# An antibody Fv against the strand face of a Fructobacillus acetyltransferase

This site on a Fructobacillus acetyltransferase poses a mixed chemical problem. It consists mostly of β-strands, where aromatic and aliphatic side chains lie among charged ones and exposed backbone groups. A binder has to cover the nonpolar patches while supplying partners for the polar atoms it takes out of water.

Target sequence: MTITAKPGFFYYEQDGEKMGEVSYLTEDHGQVFTLYHTYVDPSLRGQNIAKNLVDAVVEKARNENKKVRPACRYAAVLFRRFPDDYADVALPAAEGHNKDSSAT

Starting Fv: VH: EVQLLESGGGLVQPGGSLRLSCAASGFTFRHYTMSWVRQAPGKGLEWVSSILAYTDGTYYADSVKGRFTISRDNSKNTLYLQMNSLRAEDTAVYYCARAADLSFSIYNAFGVWGQGTTVTVSS VL: QAVLTQPASLSASPGASASLTCTLRSGIRVGDQWIYWYQQKPGSPPQYLLRYHDDSYKQQGSGVPSRFSGSKDASANAGILLISGLQSEDEADYYCMIFRVNSAVFGGGTKLTVL

This is the structural model for those sequences.
Amino acid sequence: MTITAKPGFFYYEQDGEKMGEVSYLTEDHGQVFTLYHTYVDPSLRGQNIAKNLVDAVVEKARNENKKVRPACRYAAVLFRRFPDDYADVALPAAEGHNKDSSAT
Amino acid sequence: EVQLLESGGGLVQPGGSLRLSCAASGFTFRHYTMSWVRQAPGKGLEWVSSILAYTDGTYYADSVKGRFTISRDNSKNTLYLQMNSLRAEDTAVYYCARAADLSFSIYNAFGVWGQGTTVTVSS
Amino acid sequence: QAVLTQPASLSASPGASASLTCTLRSGIRVGDQWIYWYQQKPGSPPQYLLRYHDDSYKQQGSGVPSRFSGSKDASANAGILLISGLQSEDEADYYCMIFRVNSAVFGGGTKLTVL
Repeated sequence: MTITAKPGFFYYEQDGEKMGEVSYLTEDHGQVFTLYHTYVDPSLRGQNIAKNLVDAVVEKARNENKKVRPACRYAAVLFRRFPDDYADVALPAAEGHNKDSSAT
Repeated sequence: EVQLLESGGGLVQPGGSLRLSCAASGFTFRHYTMSWVRQAPGKGLEWVSSILAYTDGTYYADSVKGRFTISRDNSKNTLYLQMNSLRAEDTAVYYCARAADLSFSIYNAFGVWGQGTTVTVSS
Repeated sequence: QAVLTQPASLSASPGASASLTCTLRSGIRVGDQWIYWYQQKPGSPPQYLLRYHDDSYKQQGSGVPSRFSGSKDASANAGILLISGLQSEDEADYYCMIFRVNSAVFGGGTKLTVL
């Protein structure tokens, strides 16, 4: 299993098959990563894969001196539960961002 | 060979309804995000709606939100667009499009396009 | 200001190169965006040409000739579609596109005439 990256994405792959994804857009004149989608195959439940994917975006933001807006449900809950772990990068969730189907 | 074939277009009065269909073949339908993109006569392309692979999450352009409903039936390899409260500005060719790659979000190229179906909203 | 701005038309000679621009609105940095390009010939549906983020991250659409390529002009805040060795069949409308949060946005399109 490996994590691969492209601009705007981190993927969790198993045997060449995508099993998880986190997606972000760069906004606010390049200063903010808006993390708008997190998906992990249900078979990987309980393996911290979703957290590892979000943390990859957070670490990229730290390295680039940017902030992260948790615009998907998973990231919003994660930042709320562990506020000290994300305090250096966390922005409030924007109104309406959590209406995509990744919440389902 | 990957194919997308739209149907269900026609002439309708303002305030009316239509349901568009897109029959898909040549690929594993449920693995791909599917979209509708429209083009008014003599105008450019406008994204209308997308429905995700796996989760079936839906997204809409502001111009159609509340009036249009995208859906899919993975057992029939068919994408749908239910269009209600139609307006003259909804007059367009409606294209079905498949994501270029497997994706869990809408953020992928419109890699395969159908031939389109024409909707005319006129009194 | 429109999100993406494309010139309405462009003319170039057979065999020459055409450089089609897609300018992003202030506040959206071209360096942060995947830029998607589509071709539409008269009477036909659009076709995916390519997407470009940088030289390390790009994708040619299936069957699209290598004379089509993407680039960016950071000083103009613009994506660029370069078409080299222009042929008469390249006469078409060309659309750029980017994603916004939960949406896709097309430019207005450029009609390329090959004369």

Every structure and outcome here comes from computation, and no affinity is measured. Binder residues are marked HC (heavy chain) or LC (light chain), and unmarked residues belong to the target. Numbering runs sequentially along each chain. Each mutant is built on and compared with the baseline, the best design so far.

## CDR-H3 and CDR-L3 over the strands

HC Ser105Thr alters a CDR-H3 serine that hydrogen-bonds to target Glu21 and rests against His37. This mutant's predicted binding is far weaker than that of the starting Fv. No reliable bound arrangement emerges, and the serine stays. Threonine keeps the hydroxyl, so its extra methyl may crowd the site or turn the hydroxyl away.

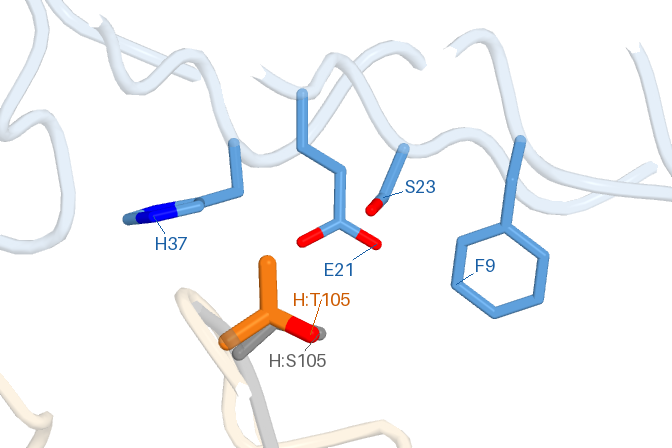
HC Ser105Thr, with the old side chain in gray, the new one in orange, and target Phe9, Glu21, Ser23 and His37 in blue. These views use one predicted model apiece and draw its polar contacts as dashes; the description keeps to bonds found in a majority of the models.

LC Asn102Tyr replaces a CDR-L3 asparagine with no consistent target contact. Scoring the substitution suggests better binding, and it enters the baseline. The tyrosine hydrogen-bonds to the backbone of Tyr36 and Ala71 and lies against Tyr36, Asn98 and Ser101. Its longer side chain probably spans a gap that asparagine cannot.

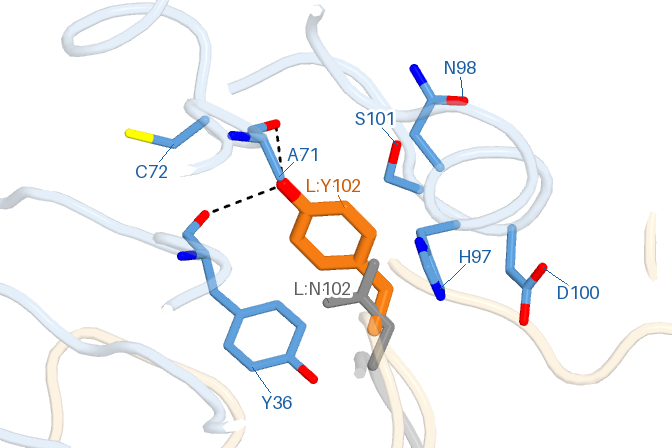
LC Asn102Tyr with target residues including Tyr36, Ala71, Asn98 and Ser101.

## The light-chain loops and the middle of CDR-H3

LC Arg29Lys changes a CDR-L1 arginine that touches His29 and hydrogen-bonds to its backbone. In predicted binding, this is neither a gain nor a loss, so the arginine stays. Lysine makes both contacts too, which suggests that either long, cationic side chain serves.

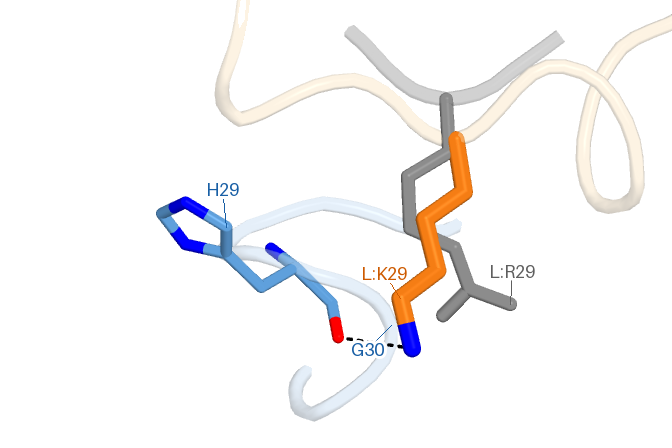
LC Arg29Lys with target His29 and Gly30.

HC Phe104Arg comes paired with LC Val101Tyr. The CDR-H3 phenylalanine covers Lys18, Met19, Gly20, Glu21 and Tyr39 and makes a backbone hydrogen bond to His37, while the CDR-L3 valine touches Tyr36 and His97. Judged against the baseline, the pair confers greatly diminished predicted binding and is dropped. The mutant has no dependable modelled complex. Replacing a broad ring with a charge near Lys18 could be costly, as could enlarging the valine, but the effects cannot be separated.

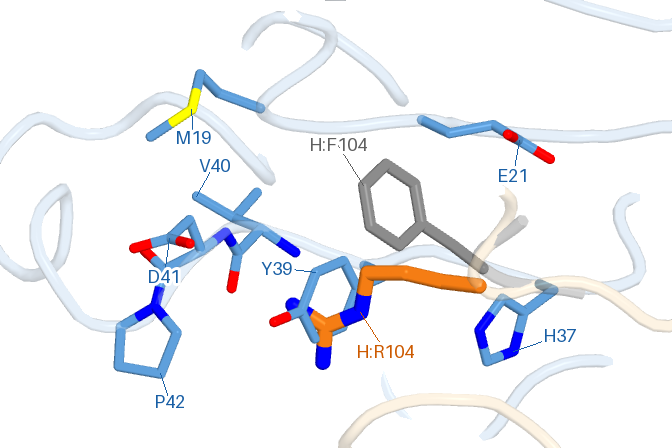
HC Phe104Arg, laid onto the earlier design's pose, with target residues including Met19, Glu21, His37 and Tyr39.

LC Asp32Thr replaces a CDR-L1 aspartate that sits against Thr26. The mutant is expected to bind much less avidly than the baseline and is set aside. Its placement on the target is uncertain. One lost contact hardly explains so large a drop, though removing the charge or adding a branch near the backbone may disturb the loop.

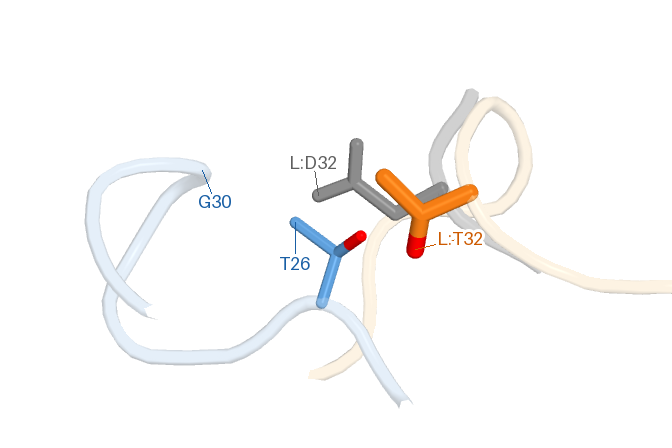
LC Asp32Thr with target Thr26 and Gly30.

LC Tyr57Arg exchanges a CDR-L2 ring that lies against Lys6 and Pro7. Computed binding is far weaker than the baseline's, so the tyrosine remains. No convincing complex forms in the model. An aromatic face suits proline and the aliphatic stem of lysine, whereas arginine may fit less well and repel Lys6.

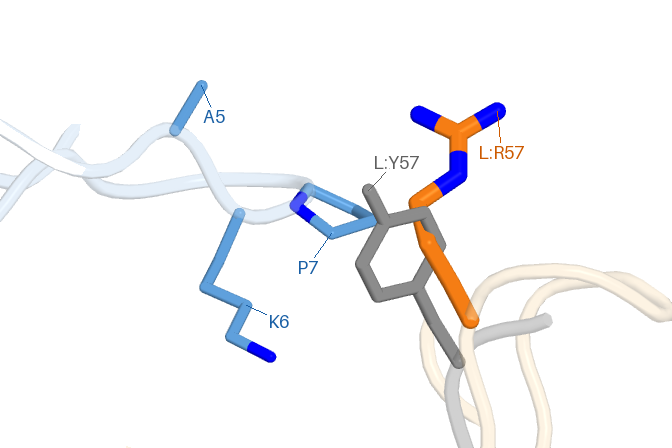
LC Tyr57Arg with target Ala5, Lys6 and Pro7.

## CDR-H2 and CDR-H1

HC Tyr54Trp enlarges a CDR-H2 residue that touches Tyr39. Scoring suggests essentially unchanged binding, and the baseline keeps tyrosine. The tryptophan finds no lasting contact, implying that this particular contact with Tyr39 contributes little.

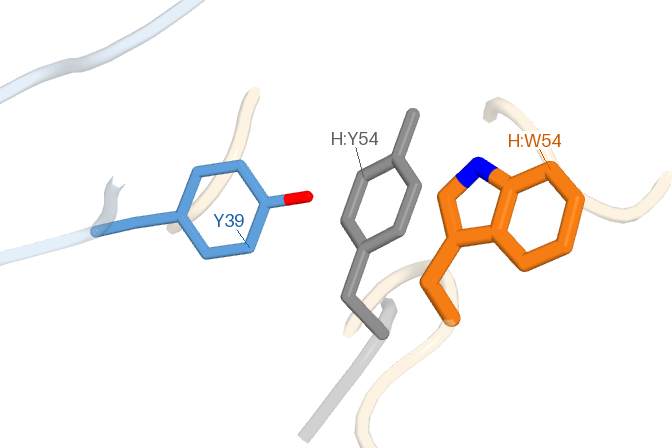
HC Tyr54Trp with target Tyr39.

HC His31Lys changes a CDR-H1 residue with no regular partner on the target. In terms of predicted binding, it is an improvement and is carried forward. The lysine also lacks a steady contact in this model. Elsewhere, HC Phe104 gains a backbone hydrogen bond to Glu21 and LC Val101 reaches Thr34, while LC Trp34 leaves Lys6 and LC Tyr102 leaves Asn98. These indirect shifts do not clearly explain the gain.

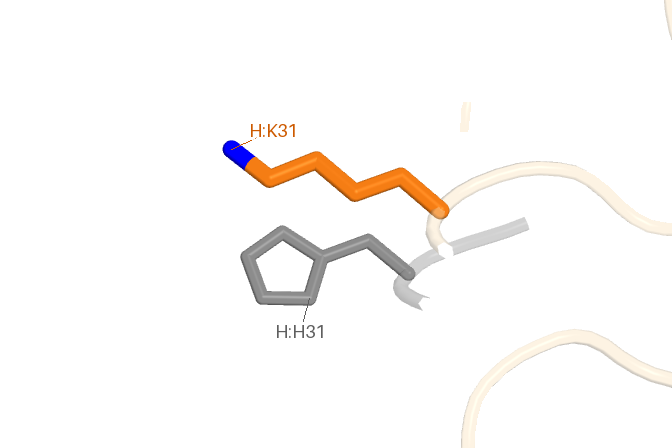
HC His31Lys, with no target residue close enough to be drawn.

## CDR-L1 and the CDR-H3 aromatics

LC Asp32Asn swaps the carboxylate beside Thr26 for an amide of similar shape. Relative to the baseline, it confers diminished binding in the prediction and is not kept. Asparagine still touches Thr26, but LC Arg29 loses Gly30 and HC Phe104 loses its backbone bond to Glu21. Both neutral replacements fare worse than aspartate, so the charge may help organize CDR-L1.

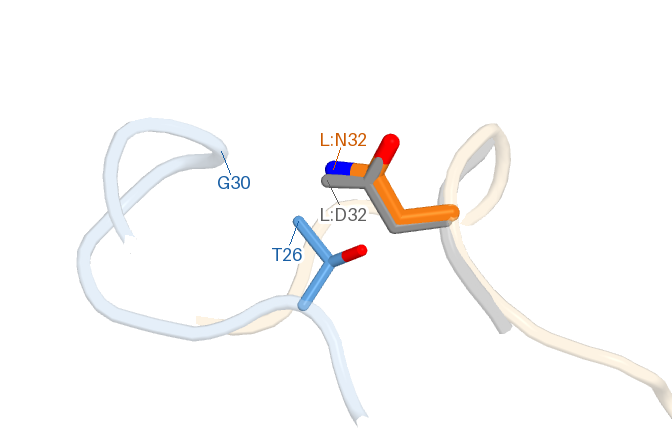
LC Asp32Asn with target Thr26 and Gly30.

HC Phe104Asn and LC Gly27His together change the ring covering Lys18 through Glu21 and Tyr39, and a CDR-L1 glycine that only grazes His29. This mutant is predicted to bind far less avidly, and the baseline stands. It settles into no trustworthy pose. A small amide is unlikely to replace the ring's packing, although the histidine could share the blame.

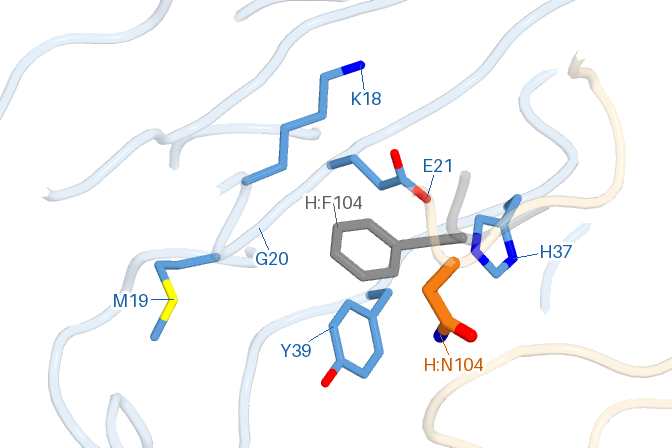
HC Phe104Asn with target Lys18, Met19, Gly20, Glu21, His37 and Tyr39.

HC Tyr107Phe is combined with LC Gln33Arg. The CDR-H3 tyrosine contacts Phe9, Ser23 and Tyr36, and the CDR-L1 glutamine just brushes Thr26. Modelled binding is stronger than the baseline's, and both substitutions are retained. Phenylalanine keeps Phe9 and Tyr36 and trades Ser23 for Leu25. Arginine also lies against Leu25 and hydrogen-bonds to the Thr26 backbone. Covering that leucine from both chains plausibly helps, but neither substitution can be credited alone.

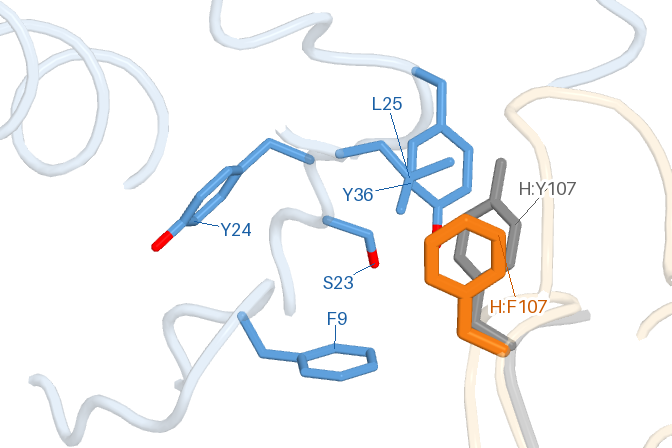
HC Tyr107Phe with target Phe9, Ser23, Tyr24, Leu25 and Tyr36.

LC Gly27Pro replaces the glycine that skims His29. Scoring points to about the same binding, so glycine stays. Proline makes fuller contact with His29, apparently to little net benefit.

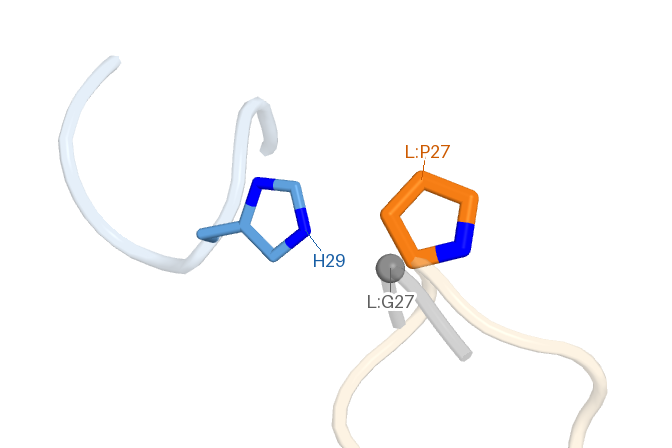
LC Gly27Pro with target His29.

## The heavy chain around target Tyr36 and His37

HC Gly57Glu accompanies HC Phe107His. The CDR-H2 glycine has only a glancing contact with Asp100, and the phenylalanine sits among Phe9, Leu25 and Tyr36. In predicted binding, the pair is a large improvement and becomes the baseline. Glutamate hydrogen-bonds to His37. Histidine gives up Phe9 but stays against Leu25 and Tyr36, adding a hydrogen bond to the latter.

Nearby, HC Leu52 now touches His37 as HC Ser105 leaves it, and both HC Ser103 and the HC Phe104 backbone bond to Glu21. A better-satisfied polar network is the likely reason for the gain, though each substitution's share is unknown.

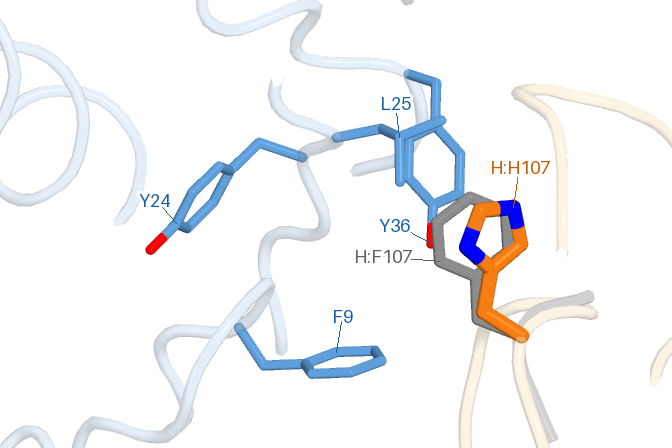
HC Phe107His with target Phe9, Tyr24, Leu25 and Tyr36.

HC His107Tyr replaces the histidine that touches Leu25 and hydrogen-bonds to Tyr36. Judged against the baseline, it confers sharply diminished computed binding, and histidine is retained. Tyrosine contacts Phe9, Leu25 and Tyr36 but lacks the hydrogen bond. The bonds from HC Ser103 to Glu21 and HC Ser105 to Tyr36 also disappear. In this background, the compact imidazole seems to support a network that extra ring packing cannot replace.

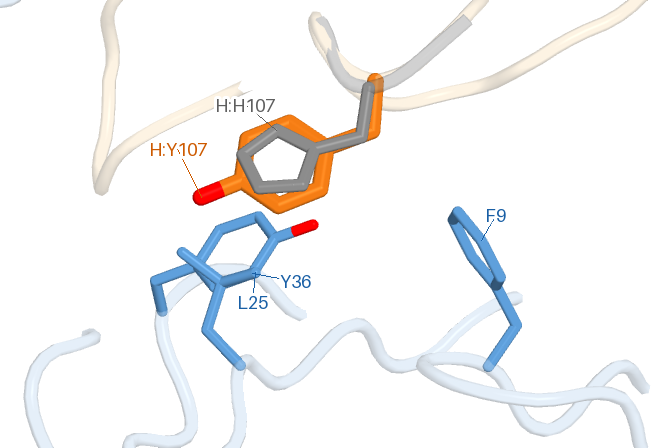
HC His107Tyr with target Phe9, Leu25 and Tyr36.

## The whole interface

The best design of the series carries HC His31Lys, HC Gly57Glu, HC Tyr107His, LC Gln33Arg and LC Asn102Tyr. Its predicted binding is far better than that of the starting Fv. Its interface is modelled with confidence and includes a salt bridge between HC Lys31 and Glu17.

Final Fv: VH: EVQLLESGGGLVQPGGSLRLSCAASGFTFRKYTMSWVRQAPGKGLEWVSSILAYTDETYYADSVKGRFTISRDNSKNTLYLQMNSLRAEDTAVYYCARAADLSFSIHNAFGVWGQGTTVTVSS VL: QAVLTQPASLSASPGASASLTCTLRSGIRVGDRWIYWYQQKPGSPPQYLLRYHDDSYKQQGSGVPSRFSGSKDASANAGILLISGLQSEDEADYYCMIFRVYSAVFGGGTKLTVL

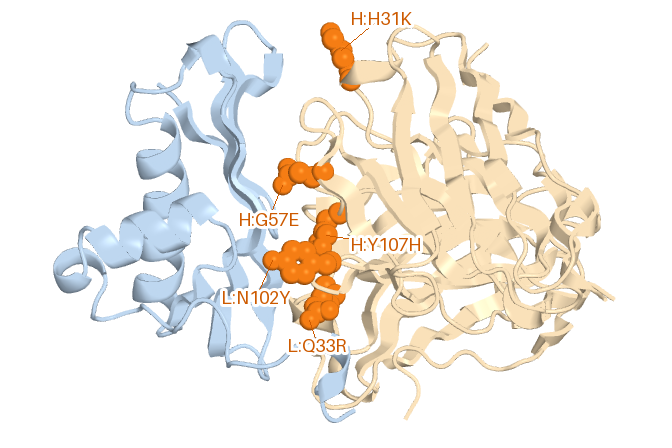
The whole final complex, with the target in pale blue, the binder in pale orange, and side chains that differ from the start as orange spheres.

The predictions favor a CDR-H3 that combines one broad ring with compact hydrogen-bonding groups. HC Phe104 covers the strand around Gly20, HC Ser103 bonds to Glu21, and HC Ser105 and HC His107 both engage Tyr36. From CDR-H2, HC Glu57 offers an acceptor to His37. On the light chain, they favor tyrosines at LC 57 against Lys6 and Pro7 and at LC 102 against Tyr36, with aspartate at LC 32. Arginine at LC 33, like glutamate at HC 57, is supported only as half of a pair, whereas lysine at HC 31 is favored on its own.

The substitutions tried at LC 29 and HC 54, and proline at LC 27, make little difference. The models argue against threonine at HC 105, neutral replacements at LC 32, arginine at LC 57, and tyrosine in place of HC His107. On the less direct evidence of double mutants, they also disfavor trading the ring at HC 104 for a polar or charged side chain.